The ribosomal silencing factor RsfS poses a mixed chemical problem at this site: aromatic and aliphatic side chains from its strands and helices lie among charged groups and loops. A small helical binder has to cover the greasy surface without leaving those charges stranded. All structures here are computer models, and every effect on binding is a prediction from them, not a measurement.

The target sequence is MGKGRKESTGVTDSIVRGLLEKKGEKVALIDLRNIENRICDWFVISHAASTRLVDSLVWSVEDVVRRETGVKPCRIEGRENCIWVLLDYGDILVHIFQKPYREFYDLESLWADGRITFIDDNMEKKG

The starting binder is NELLEEAVELLKSKGVPEDVIKAFIRTAELIYEKQEKRGNSSSERTDKWVKKIAEKMIEAVAQ

Predicted complex (target, then binder):
């Protein structure tokens, strides 16, 4: 039972699955493990069109991660308005934005020297 | 945090919506907290981000 590839944590995989279950858009993984003075090992970033959809993503991530790994977030910030919700899984920080605010905060550029991978249906297109 | 307070006052004076400012504050505070918890001696990256985001928000409102 082996994988011949570099792997994210099992918690990270469950987070991505939770986001995709509820149609999280433009799911990005930022690998920070090679950066000195990093605040965590992974950023996981996604967005949705409305605050209600953002709330749905938060619910899904919590549910899927808990069921698959037994892990709960240490804290959740911003849930009351769902403009930008942060789920703190220790070494993994999950950022779920209402769409317009994702470009405003531009977290991808803050950690641009991290390794970014996008996971969505765009990768399925072949031509 | 003195830098964060200055940024917030500037954003308010430029008419940035209050909910946007609150989300920014809470996340910035959590990031600074994580840096301290990890024993990081430098907040330079986070300070630069705070300044950059504030400038971007002001530019967005001005347009």

The binder approaches with its second and third helices and the loop between them. It ends at residue 63, so higher numbers always belong to the target, and lower-numbered target residues are marked as such. Each variant is compared with the baseline, the best design so far.

The first variant changes isoleucine 31 to methionine, and predicted affinity is about the same. Both side chains rest on target Ile39 from helix 2, so the longer, more flexible one finds no new partner. Isoleucine stays.

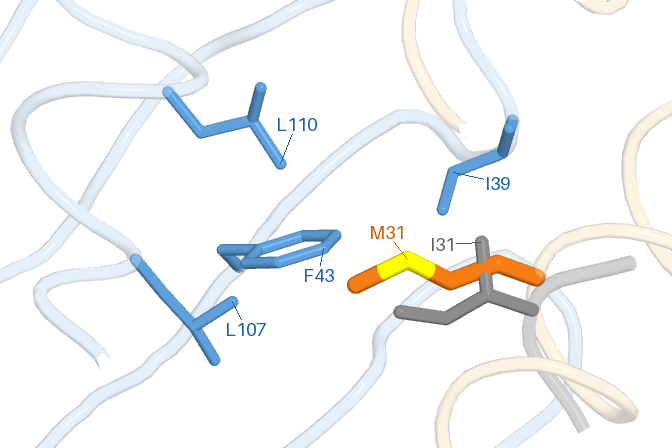
Isoleucine 31 to methionine near target Ile39, Phe43, Leu107 and Leu110, with the old side chain gray, the new one orange and the target's residues blue. Each close-up shows one of several predicted models, with close polar atoms joined by dashes; some don't hold up in repeat predictions, and the text doesn't count them.

Changing arginine 26 to glycine, arginine 38 to alanine and threonine 46 to isoleucine comes out ahead in the prediction and sets a new baseline. The binder's Arg38 pairs with target Asp41 and Asp91 but also sits close to the target's own Arg38. Alanine gives up both the salt bridges and the repulsion while still touching target Ile39. Positions 26 and 46 make little contact before or after. Relief of repulsion may help, but no single change can take the credit.

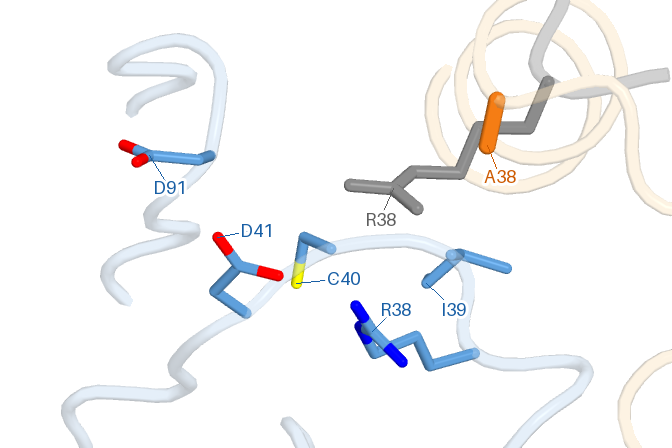
Arginine 38 to alanine beside target Arg38, Ile39, Asp41 and Asp91.

Isoleucine 31 to leucine raises predicted affinity and is kept. In this baseline the isoleucine lies against Leu86, whereas leucine reaches target Ile39. The two are isomers, so the gain presumably comes from shape, with the branch moved one carbon farther from the backbone.

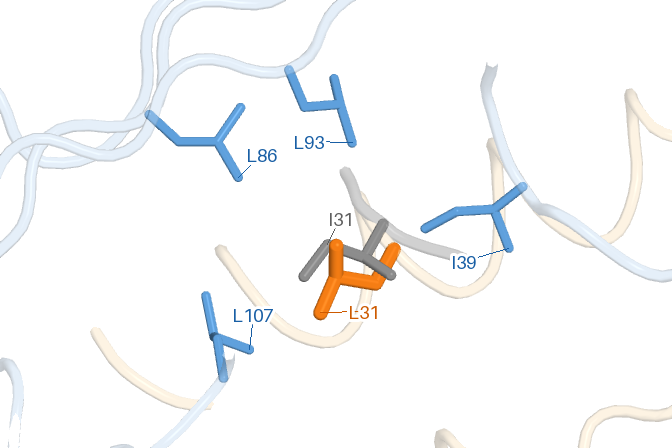
Isoleucine 31 to leucine among target Ile39, Leu86, Leu93 and Leu107.

Alanine 23 to valine falls far behind in the prediction and is dropped. Alanine has no steady partner, while valine meets Trp84 from helix 2. An added hydrophobic contact does not explain such a loss, though the branched side chain may fit poorly with the helix seated as it is here.

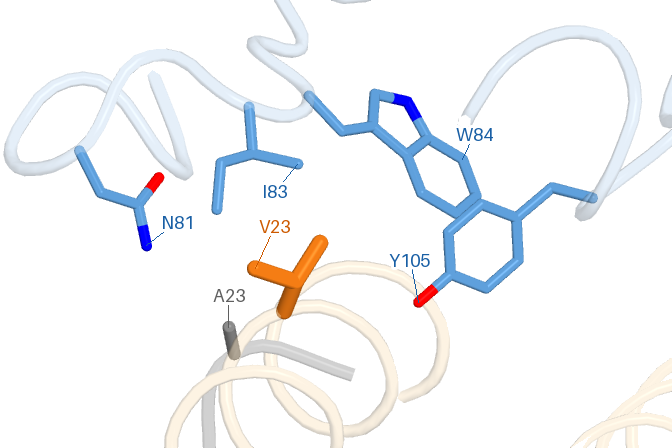
Alanine 23 to valine near target Asn81, Ile83, Trp84 and Tyr105.

With threonine 27 to glycine, predicted affinity is higher, and the baseline moves on. Threonine lies against Trp84 and Leu86, which glycine only grazes. Other residues gain, however: Ala23 now meets Ile83, Leu31 meets Trp84, and the binder's Trp49 rests on Tyr105. Removing the side chain probably lets helix 2 settle closer to the target's strands.

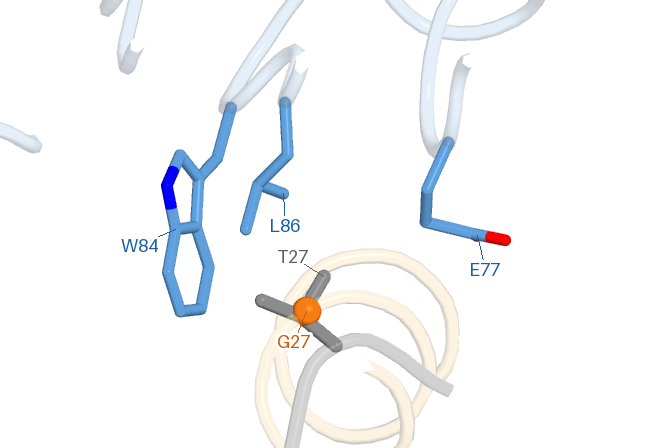
Threonine 27 to glycine opposite target Glu77, Trp84 and Leu86.

A variant combining phenylalanine 24 to valine, glycine 26 to alanine and lysine 34 to histidine has much lower predicted affinity and is discarded. Valine still touches Tyr105, but without an aromatic ring, and Ala26 has no steady contact. Histidine replaces the lysine's salt bridge to Asp88 with a hydrogen bond. This variant alone cannot say which change is costly.

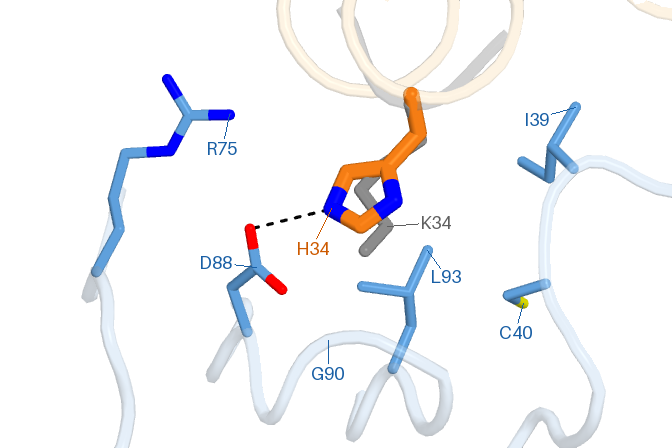
Lysine 34 to histidine near target Ile39, Asp88, Gly90 and Leu93.

Leucine 30 to valine with lysine 56 to leucine comes out ahead in the prediction, and both are carried forward. The shorter Val30 keeps Arg75, Leu86 and Leu93 and adds Glu77, which would suit a closely seated helix. On helix 3, Leu56 loses the lysine's hydrogen bond to the Phe104 backbone but still lies against that residue. Either change could contribute.

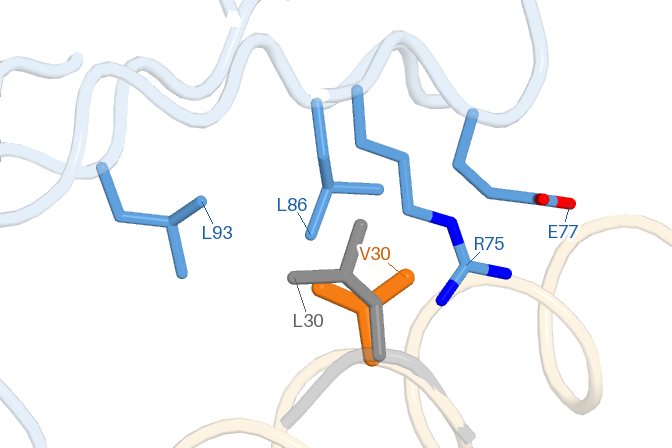
Leucine 30 to valine against target Arg75, Glu77, Leu86 and Leu93.

Phenylalanine 24 to methionine, alanine 38 to proline and methionine 57 to arginine together lower predicted affinity sharply and are not kept. Met24 stays on Tyr105, while Pro38, a poor fit for a helix, loses target Ile39. Arg57 gains a salt bridge with Asp106 and a hydrogen bond to the Phe104 backbone, but gives up methionine's contact with Tyr105. The new polar bonds do not rescue the combination.

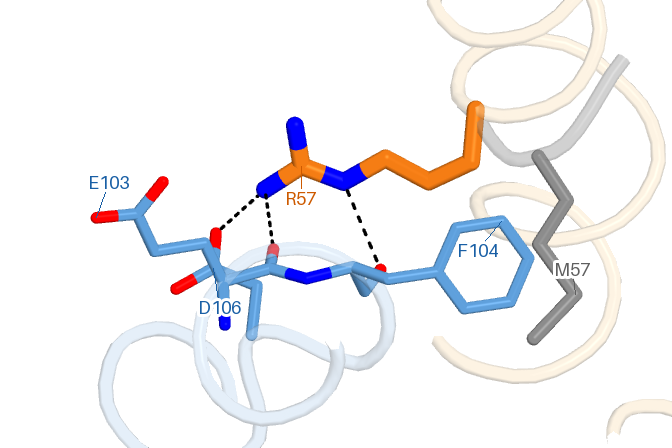
Methionine 57 to arginine near target Glu103, Phe104 and Asp106, with the old binder laid onto the new pose.

Phenylalanine 24 to leucine, made alone, is far behind in the prediction, so phenylalanine remains. Its side-chain contact with Tyr105 disappears, leaving a backbone hydrogen bond. Hydrophobicity alone seems insufficient here, and the broad ring is probably what fits. Its loss may also account for part of the decline in the combinations containing Val24 or Met24.

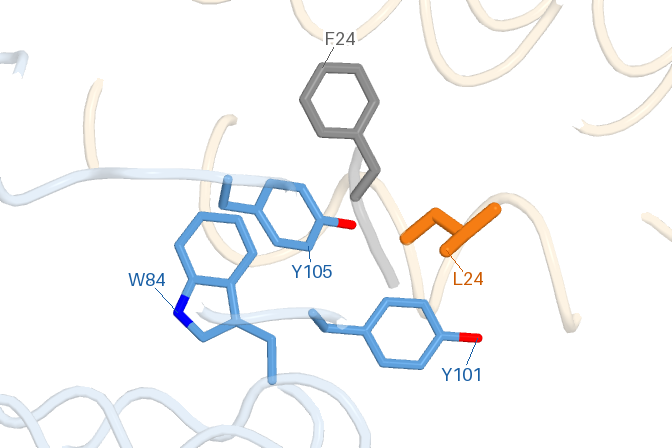
Phenylalanine 24 to leucine beside target Trp84, Tyr101 and Tyr105.

Changing leucine 31 to alanine brings a large drop in predicted affinity and is set aside. Leucine now spans Trp84 and Trp111, whereas alanine merely brushes target Ile39. The binder's Gln35 and Ala38 also lose their hold on that isoleucine. A methyl group likely leaves a hydrophobic space unfilled.

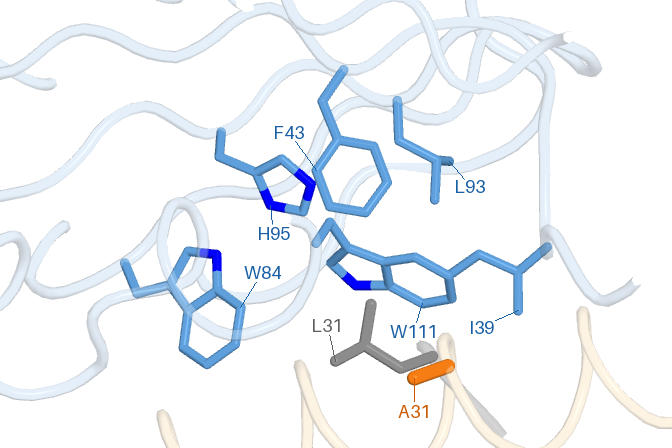
Leucine 31 to alanine among target Ile39, Phe43, Trp84 and Trp111.

Leucine 31 to glutamine also comes out behind in the prediction, though less severely, and leucine is retained. Glutamine reaches target Ile39 but neither tryptophan. It probably fills some of the space that alanine leaves empty, at the price of putting an amide in greasy surroundings.

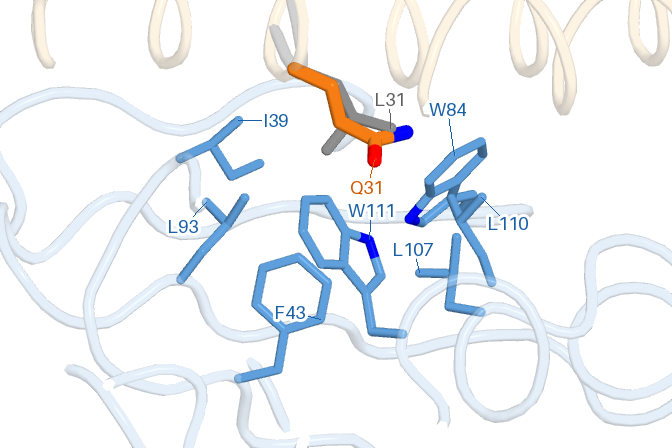
Leucine 31 to glutamine among target Ile39, Trp84, Leu107 and Trp111.

Predicted affinity is lower for alanine 28 to valine with methionine 57 to proline, and the baseline stands. Position 28 only skims Trp84 with either residue. Proline loses methionine's contacts with Phe104 and Tyr105 and may distort helix 3, making it the likelier cause, though it is not tested alone.

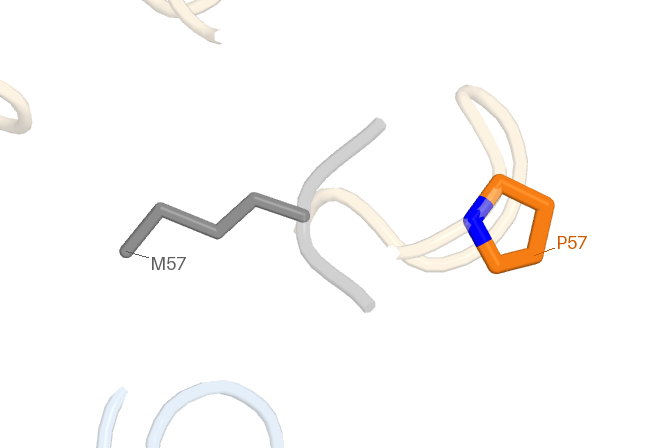
Methionine 57 to proline, with the old binder laid onto the new pose and no target residue near enough to draw.

On the present baseline, alanine 23 to valine comes out ahead in the prediction and is adopted. Alanine touches just Ile83, while valine reaches Asn81, Ile83 and Trp84. Since its earlier, heavy loss, the binder has acquired Gly27, Val30 and Leu56. The smaller residues along helix 2 have plausibly reseated it so that valine fits, which shows how much a change can depend on its background.

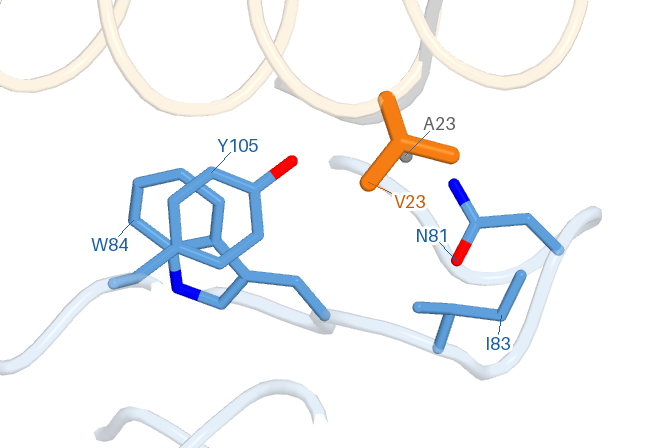
Alanine 23 to valine beside target Asn81, Ile83, Trp84 and Tyr105.

Glutamine 35 to alanine, serine 42 to alanine and leucine 56 to lysine leave the prediction essentially level and are not adopted. Ala35 loosens its contact with target Ile39, position 42 stays marginal, and Lys56 regains its hydrogen bond to the Phe104 backbone. This hints that Val30 mattered more than Leu56 in their shared gain.

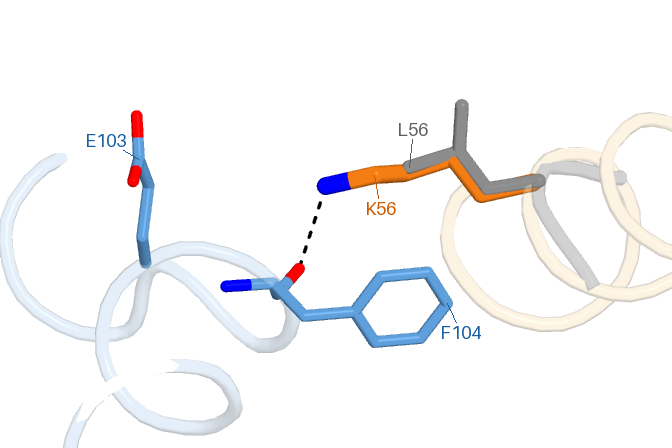
Leucine 56 to lysine near target Glu103 and Phe104.

Lysine 34 to histidine by itself makes no clear difference to predicted affinity, so lysine stays. Histidine hydrogen-bonds to Asp88 and lies against Gly90 and Leu93, apparently making up for the salt bridge. That shifts suspicion for the earlier loss with His34 toward Val24, although the baseline has since changed.

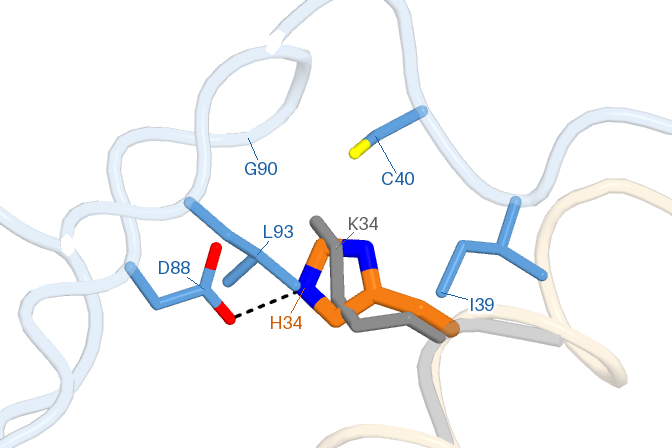
Lysine 34 to histidine beside target Ile39, Asp88, Gly90 and Leu93.

Arginine 45 to isoleucine has far lower predicted affinity and is rejected. From helix 3, arginine lies along Leu110 and Trp111, hydrogen-bonds to the Leu110 backbone and pairs with Asp113. Isoleucine keeps only Trp111, and Phe24 loses Tyr105 as well. The site appears to need both the long aliphatic stem and the charged tip.

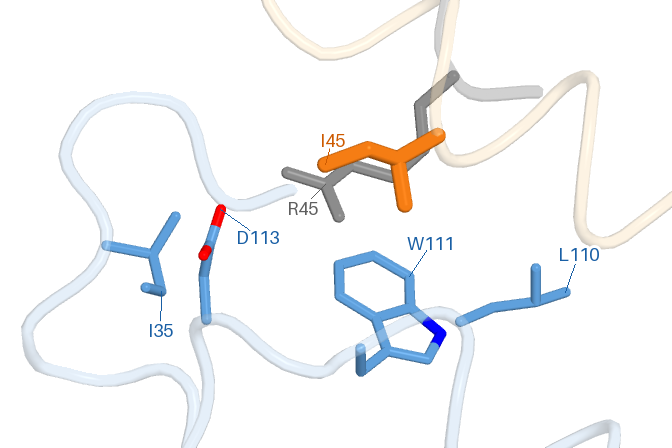
Arginine 45 to isoleucine near target Leu110, Trp111 and Asp113.

Glutamine 35 to alanine with serine 41 to alanine is about even in the prediction, leaving the baseline as it is. Contact with target Ile39 weakens at position 35, and position 41 in the binder's loop has no steady partner either way. Neither side chain seems to contribute much.

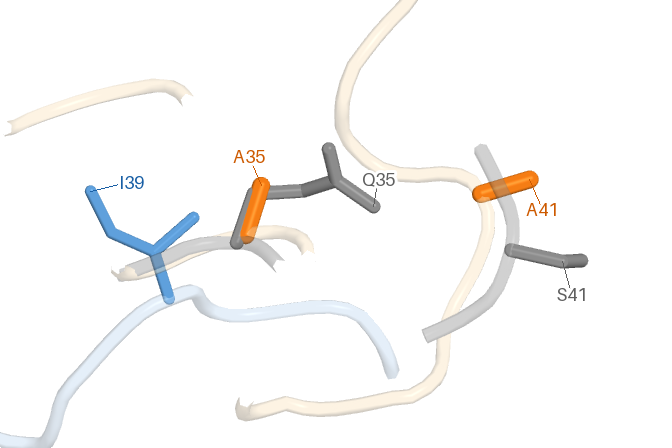
Glutamine 35 to alanine and serine 41 to alanine, with target Ile39.

Combining valine 20 to aspartate, glycine 26 to asparagine and glutamine 35 to alanine barely moves predicted affinity, and none is kept. Asp20 only brushes Tyr101 and Tyr105, Asn26 skims the area around Glu77 and Trp84, and Ala35 holds on to target Ile39. Such glancing positions probably tolerate polar groups because water can still reach them.

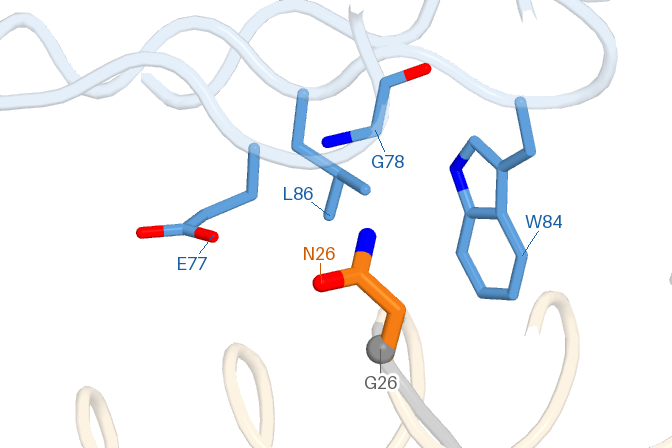
Glycine 26 to asparagine near target Glu77, Gly78, Trp84 and Leu86.

Isoleucine 21 to valine gives about the same predicted affinity, and isoleucine remains. Neither residue makes steady contact with the target, so the missing methyl group has little to affect.

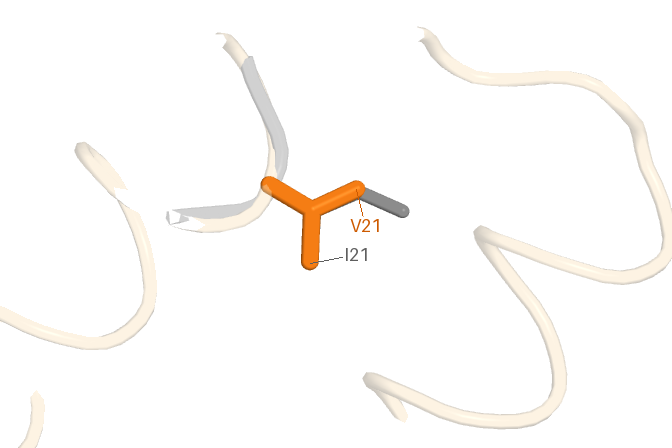
Isoleucine 21 to valine, with no target residue near enough to draw.

The best design overall carries Val23, Gly26, Gly27, Val30, Leu31, Ala38, Ile46 and Leu56. It comes out far ahead of the start in the prediction, with a confidently modelled interface.

Its sequence is NELLEEAVELLKSKGVPEDVIKVFIGGAEVLYEKQEKAGNSSSERIDKWVKKIAELMIEAVAQ

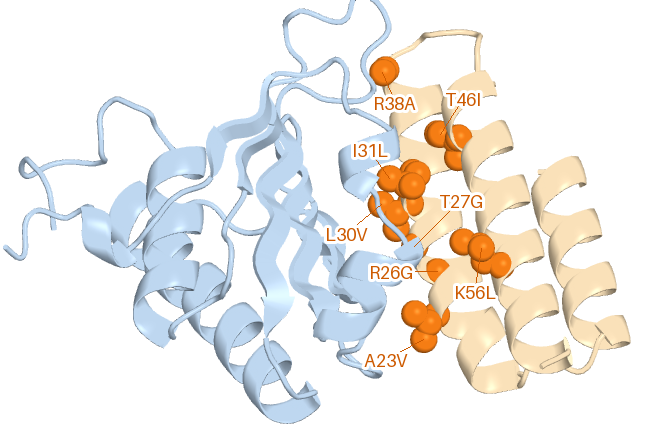
The final complex, with the target pale blue, the binder pale orange and the side chains that differ from the start as orange spheres.

For this target, the predictions favor a helix 2 that is slim where it crosses the strands and well filled on either side. That means glycine at 27 over Trp84 and Leu86, probably a compact residue at 30, phenylalanine at 24 against Tyr105, and leucine at 31 toward Trp111. Valine at 23 is favored only in the later background with the smaller residues at 27 and 30. On helix 3, Arg45 appears to anchor the binder at Leu110, Trp111 and Asp113. Trp49 and Ile53, never varied, join Met57 in covering the hydrophobic surface around Phe104, Tyr105 and Leu107.

At the polar rim, lysine or histidine at 34 serves Asp88, and the untested Glu33 pairs with Arg75. Positions 20, 21, 26, 35, 41 and 42 look permissive. The predictions argue against losing the ring at 24, a tiny or polar residue at 31, and a purely hydrophobic one at 45. More tentatively, they disfavor proline in the contacting helices and a positive charge beside the target's Arg38.